The target was a DUF3467 domain-containing protein from Alphaproteobacteria: MKRKTHPVVDKAEVSIDFPDKFYMGSFARGSTFEAKSEDDGLFIRLTRPGDDKRTAEFHLHHHLLADILAEWAKSLSESEPMEKTHRETLLDALTKVKAQLQRKA

The starting design was a 75-residue minibinder: SEEAERRRVRRIARRLYREYLRGVRELELPSPNYRAYTVPLSEDRAIFIVAYYNPETDILSADLFLAPTPEALAQ

In silico complex, binder last:
């Protein structure tokens, strides 16, 4: 099934220390991401194309996602106001998410 | 296929998560390409993570769950 992808604007890094190996993934310009709502969580995929291709997939379960958003809201209330352009972009995105969450099942 | 593997990894991740919640301290991992661990968020809450790396495809998969800390589970 075809998934919608978006460019990674800044940078994302992932590292995990396995018992017999170390994984390191760096996803910067030229990389893309996908995000998809699933039954029990949010799926995110990061892809770096080309000869040094790399893919990392994360499944954030809904209870964790909710806890993260609550902690972010608290942090925002304790911080200096966000720069206008960033604030407006995030407000637009969050408004769309809120509208979808408010639909009856 | 990649989709079938993803489903298998998620089933394994959910099994490990359930075992962790029941207080199993030493989780049995299916292979060295799995890692299960916690990252504390507070005194009583943590992120339980199951990571899997497929060396044939170079795909890293991680399932992240909200869980109690090991201390909170120990009562």

At the site, the binder's third strand paired through backbone hydrogen bonds with target T55, E57, H59 and H61. Binder side chains covered a hydrophobic patch of target I16, F18 and Y23 and reached a target helix carrying L64, D67 and E71. Arginines on the binder's first helix met target E38, D40 and E57. Every structure and outcome here was computed, and none was measured in a lab.

Trial 1, Y34→N/L60→F, ranked worse than the starting design, which remained the baseline. Binder L60, on the third strand, had nestled among target I16, F18, Y23 and A56, while binder Y34 only grazed the target. A rigid phenyl ring may have fitted that patch poorly, but the variant could not be placed reliably enough to tell.

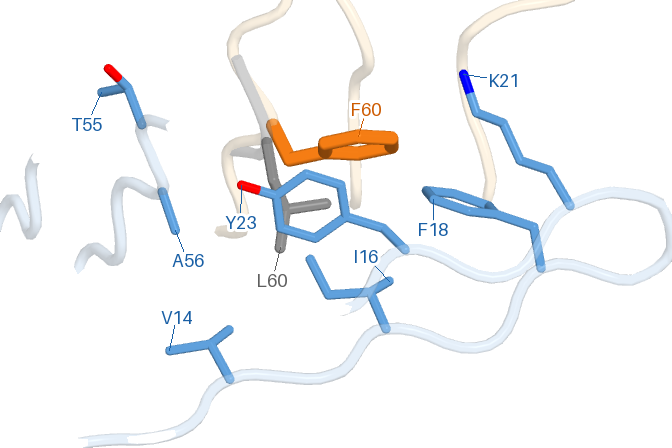
L60→F is shown with the old side chain in gray, the new one in orange and target residues, including I16, F18 and Y23, in blue. Throughout, dashed lines are the polar contacts of just the one model drawn; the text counts only contacts that most of the models share.

Trial 2, Y52→V/A62→F/L66→E, gave a poorer predicted binder. Binder A62 had rested against target F58 within the strand pairing, and binder L66 against target H63, L64 and D67. The new pose was uncertain, but phenylalanine could have crowded the pairing and glutamate could have repelled target D67.

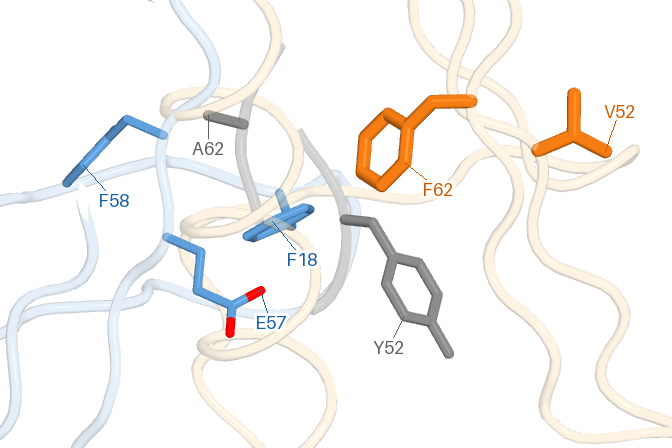
A62→F and Y52→V are shown near target F18, E57 and F58, with the variant laid onto the earlier pose.

In trial 3, R6→Y/Y37→W/L60→T made predicted binding far weaker. Binder R6 had formed a salt bridge with target E57, and the smaller, polar threonine at 60 probably covered the hydrophobic patch less well than leucine. With no dependable structure, the three changes could not be disentangled.

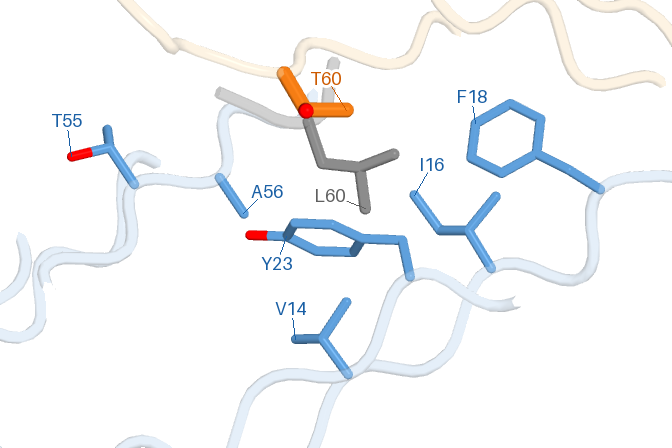
L60→T is shown among target I16, F18, Y23 and A56.

Trial 4, E3→M/Y52→D/F65→V, ranked worse. Of these binder residues, only F65 had made substantial contact, lying against target H61. Valine may have been too short to replace that ring, and aspartate is a poor strand former, although the model settled on no clear arrangement.

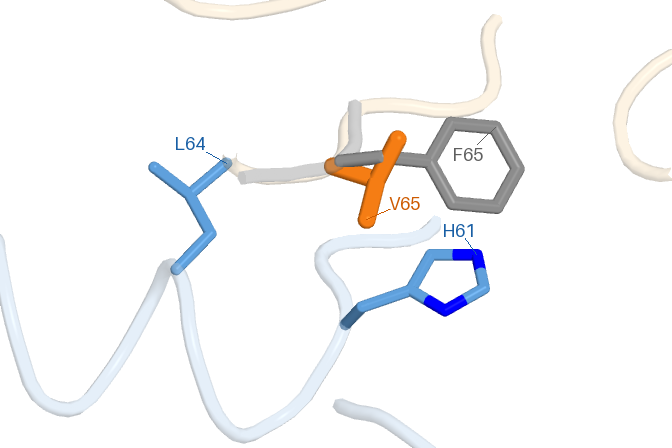
F65→V is shown beside target H61 and L64.

With A62→W/L66→M, trial 5 was expected to be a far weaker binder. Its placement was unresolved. Methionine broadly preserves leucine's character, so the likelier problem was tryptophan's bulk where an alanine methyl had met target F58.

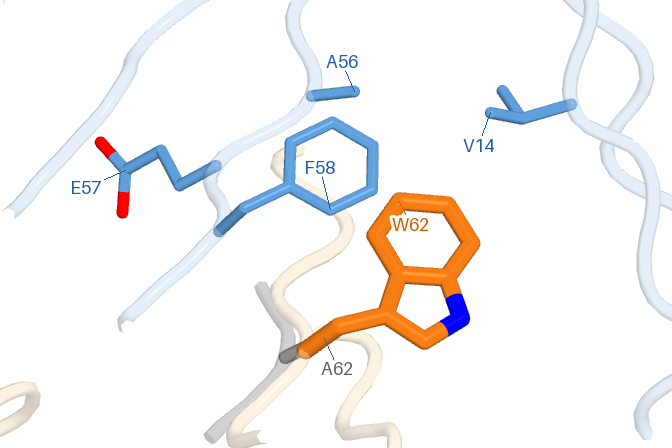
A62→W is shown near target V14, A56, E57 and F58.

Trial 6 combined R6→E/D63→N/F65→H and ranked far worse. Binder R6, D63 and F65 had engaged target E57, H59 and H61, respectively. Reversing the charge at 6 plausibly turned attraction into repulsion, though no trustworthy pose emerged to show it.

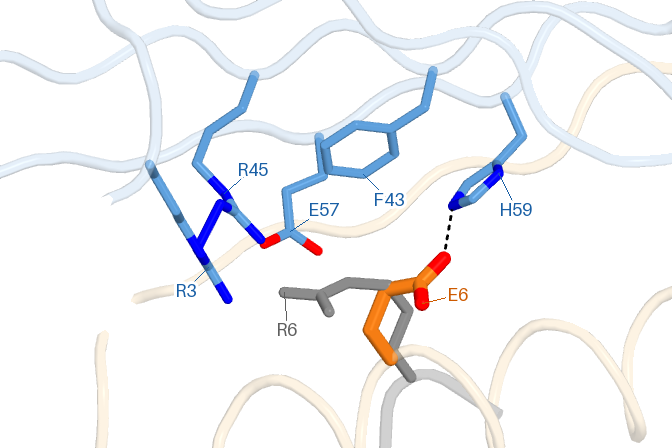
R6→E is shown with target F43, R45, E57 and H59.

Trial 7, R6→K/I47→F, was a far poorer predicted binder. Lysine kept the charge near target E57 but lacked arginine's flat, branched tip, and phenylalanine enlarged a second-strand side chain that had touched target L64. Either might have mattered, as the new geometry was unclear.

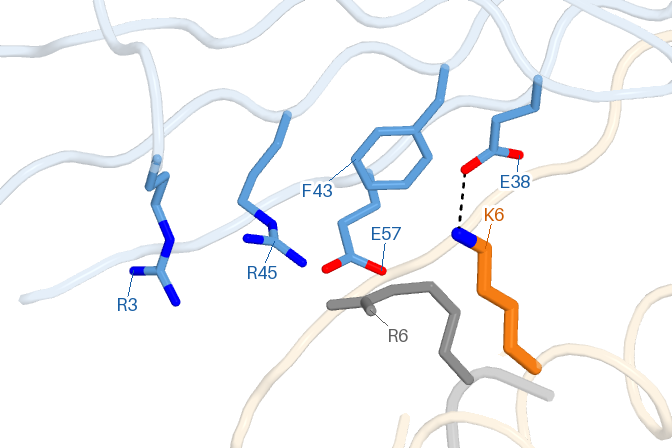
R6→K is shown with target E38, F43, R45 and E57.

For trial 8, R45→Y/A62→Q, predicted binding was weaker, leaving the starting design as the baseline. Tyrosine could not reproduce binder R45's salt bridges to target D67 and E71, and glutamine again added bulk at binder position 62. Both explanations were tentative because the complex was not modelled with confidence.

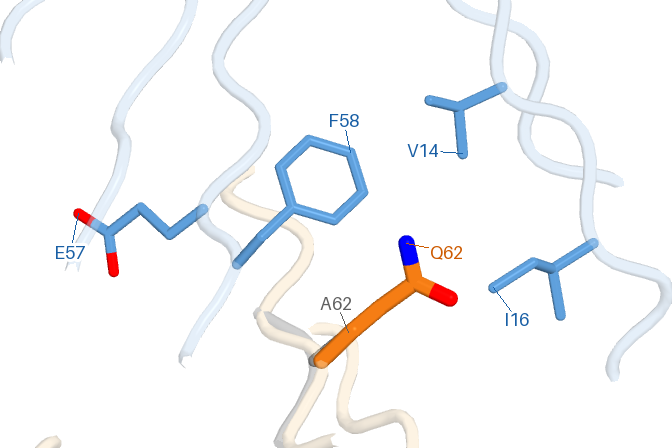
A62→Q is shown near target V14, I16, E57 and F58.

Trial 9, L41→W/I59→T/D63→S, ranked better, and all three changes entered the baseline. On the binder's first strand, L41 had scarcely reached the target helix, whereas W41 hydrogen-bonded to target D67 and lay against I68. Binder T59 kept its predecessor's contacts, and S63 gave up a hydrogen bond to target H59. Elsewhere, binder D58 and S61 gained hydrogen bonds while R6 and R45 each lost a salt bridge. Tryptophan, with a broad ring and a hydrogen-bond donor, plausibly suited this partly acidic, partly hydrophobic helix, though it was not tested alone.

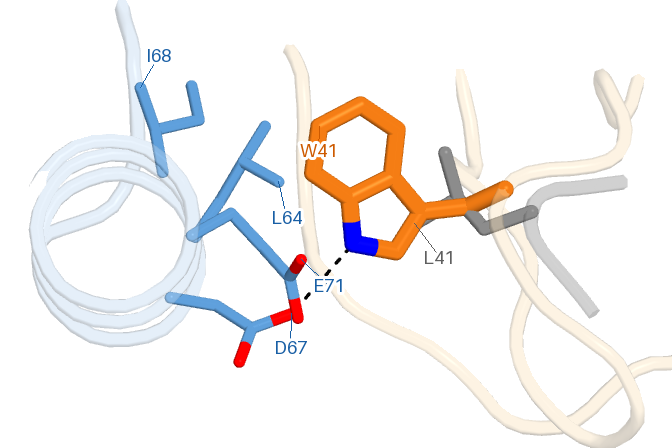
L41→W is shown against target L64, D67, I68 and E71.

Trial 10, N33→V/R35→N/L60→E, ranked far worse than this new baseline. Binder R35 had hydrogen-bonded to the backbone of target D17, perhaps beyond asparagine's reach. No reliable pose was found, but burying a charge at 60 among target I16, F18 and Y23 seemed the larger cost.

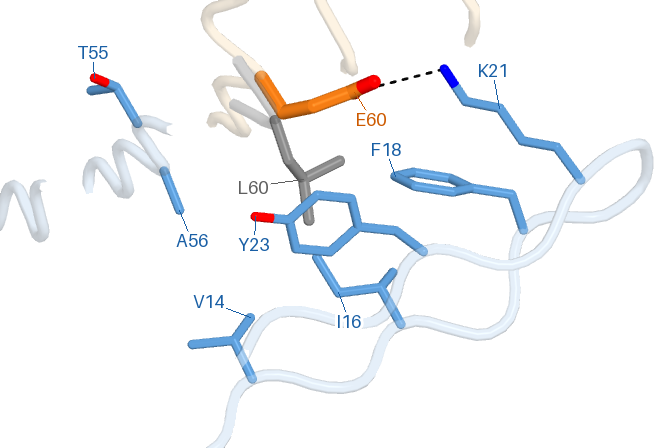
L60→E is shown among target I16, F18, K21 and Y23.

In trial 11, R35→Q/W41→I/Y53→W produced a far poorer predicted binder. All three positions had made contacts, with binder Y53 resting on target F18, K21 and Y23. Tryptophan may have been too large there, and isoleucine at 41 had no side-chain donor for target D67. The variant's own contacts could not be established.

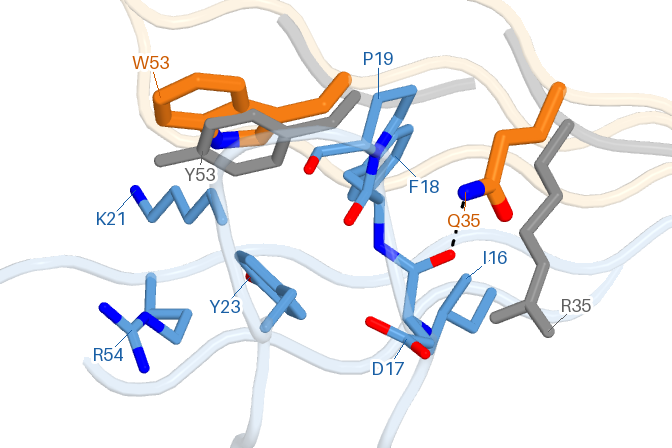
Y53→W and R35→Q are shown near target D17, F18, K21 and Y23.

Trial 12, Y34→W/W41→L/D58→N, was expected to be a weaker binder. Leucine at 41 lost the hold on target D67 and I68. Binder N58 exchanged a salt bridge with target R54 for a hydrogen bond to the backbone of target K53, while W34 only brushed target F18, as tyrosine had. The losses at 41 and 58 were the likelier causes.

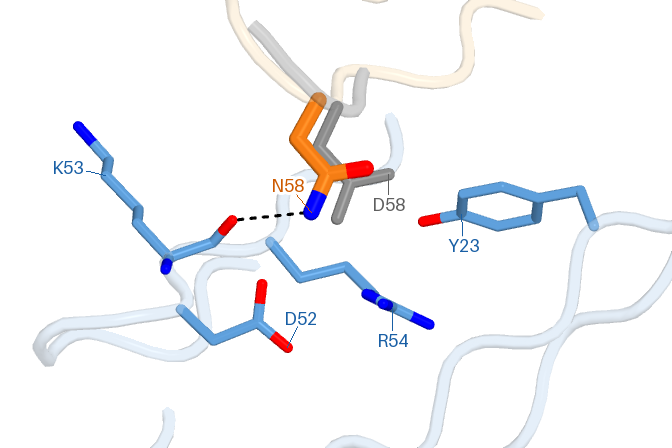
D58→N is shown beside target D52, K53 and R54.

Trial 13, R45→Y/S61→H/L64→Y, ranked worse. The binder adopted a different pose, in which the backbone at its position 64 paired with target E57 and H59 instead of H59 and H61. Binder H61 lost serine's hydrogen bond to target E57, and Y45 replaced a salt bridge to target D67 with a hydrogen bond and packing. The larger side chains may have disfavored the original strand alignment.

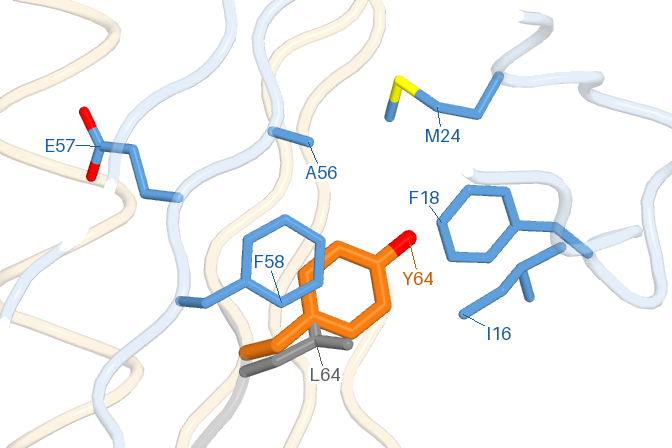
L64→Y is shown near target I16, E57 and F58, with the old binder laid onto the new pose.

Trial 14, E5→R/Y34→W, gave a better predicted binder and became the baseline. Binder R5 made no consistent target contact, and W34 merely skimmed target F18 and P19, so direct contacts did not explain the result. Small adjustments may have helped, since binder N33 gained a hydrogen bond to target K21, and binder A51 and A62 settled against target F18 and F58.

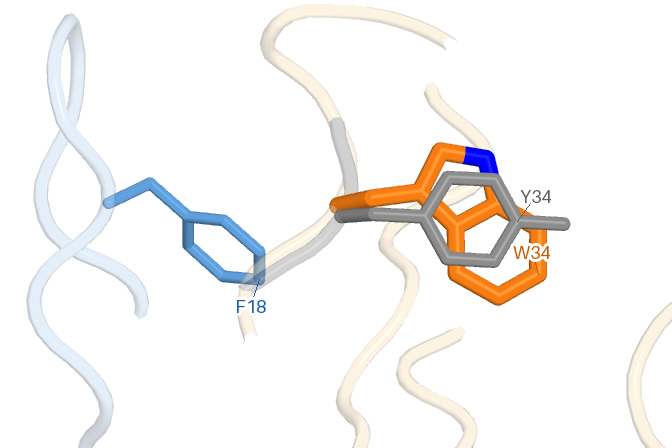
Y34→W is shown beside target F18.

In trial 15, R6→Y/R35→V/S42→T made predicted binding stronger, and all three changes were carried forward. Binder R6 had paired with target E38 but sat near the positive target K36 and R45. Y6 hydrogen-bonded to target E38 and lay across F43 and E57, plausibly keeping contact without the repulsion. Binder V35 still met target F18 but lost the bond to D17, and binder T42 newly touched target E71. The same tyrosine had appeared in trial 3, suggesting that its companions or the earlier baseline explained that result.

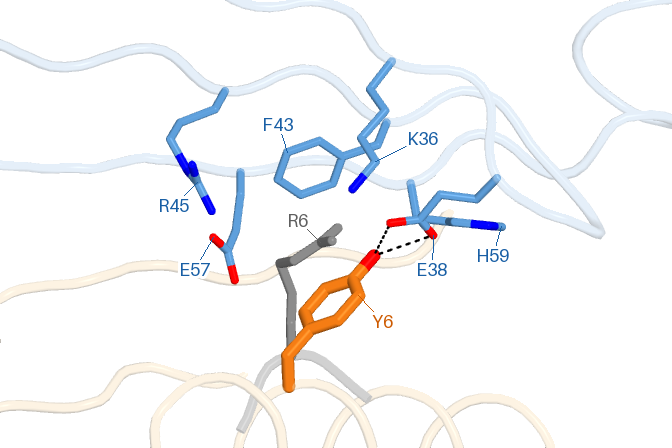
R6→Y is shown with target K36, E38, F43, R45 and E57.

Trial 16, Y6→F/A51→G/D58→E, ranked far worse. Without the hydroxyl, binder F6 lost the hydrogen bond to target E38 and kept only its contact with F43. Binder E58 lost the salt bridge to target R54 and approached the negative target D52. Both losses probably mattered, and glycine may also have loosened the binder's second strand.

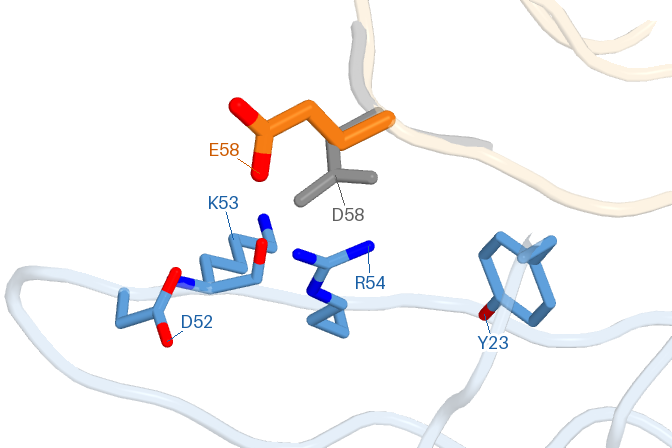
D58→E is shown beside target D52, K53 and R54.

Trial 17, R45→Y/I47→A/L60→I, was expected to be a far weaker binder. Binder Y45 touched target H63 but forfeited the salt bridges to D67 and E71, while binder A47 no longer reached target L64. Binder I60 kept leucine's contacts, which pointed toward the losses along the target helix as the cause.

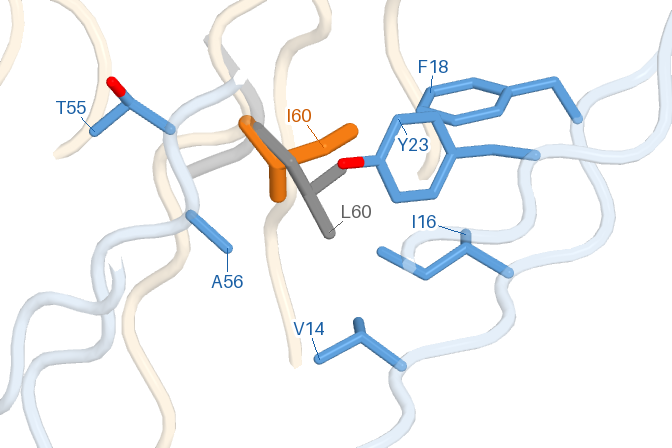
L60→I is shown among target I16, F18, Y23 and A56.

The best design came from trial 15, carried E5→R/R6→Y/Y34→W/R35→V/L41→W/S42→T/I59→T/D63→S, and ranked far better than the start, with a confidently predicted interface: SEEARYRRVRRIARRLYREYLRGVRELELPSPNWVAYTVPWTEDRAIFIVAYYNPETDTLSASLFLAPTPEALAQ

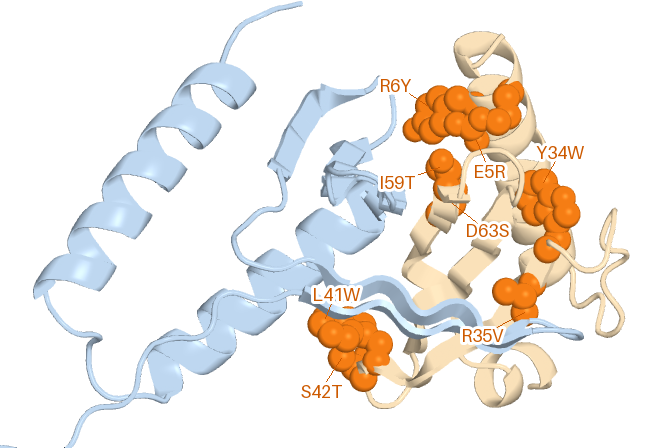
The final complex is shown with the target in pale blue, the binder in pale orange and side chains that differ from the start as orange spheres.

The predictions favored a binder whose third strand paired with target T55 through H61, with leucine at 60 on the hydrophobic patch, a small alanine at 62 and leucine at 64. Binder Y53 helped cover the patch, and D58 supplied a short acidic side chain for target R54. Against the target helix, the preferred design offered tryptophan at 41, arginine at 45 for target D67 and E71, and hydrophobic I47 and L66. On the binder's first helix, it used tyrosine at 6 for target E38 and F43, with R5 pairing with target E57, and R10 and R14 with target D40.

Because changes always came in groups, these preferences remained inferences. The predictions argued against bulk at binder position 62, polar or aromatic residues at 60, a negative charge at 6, and giving up the side-chain contacts at 41, 45, 47 or 58.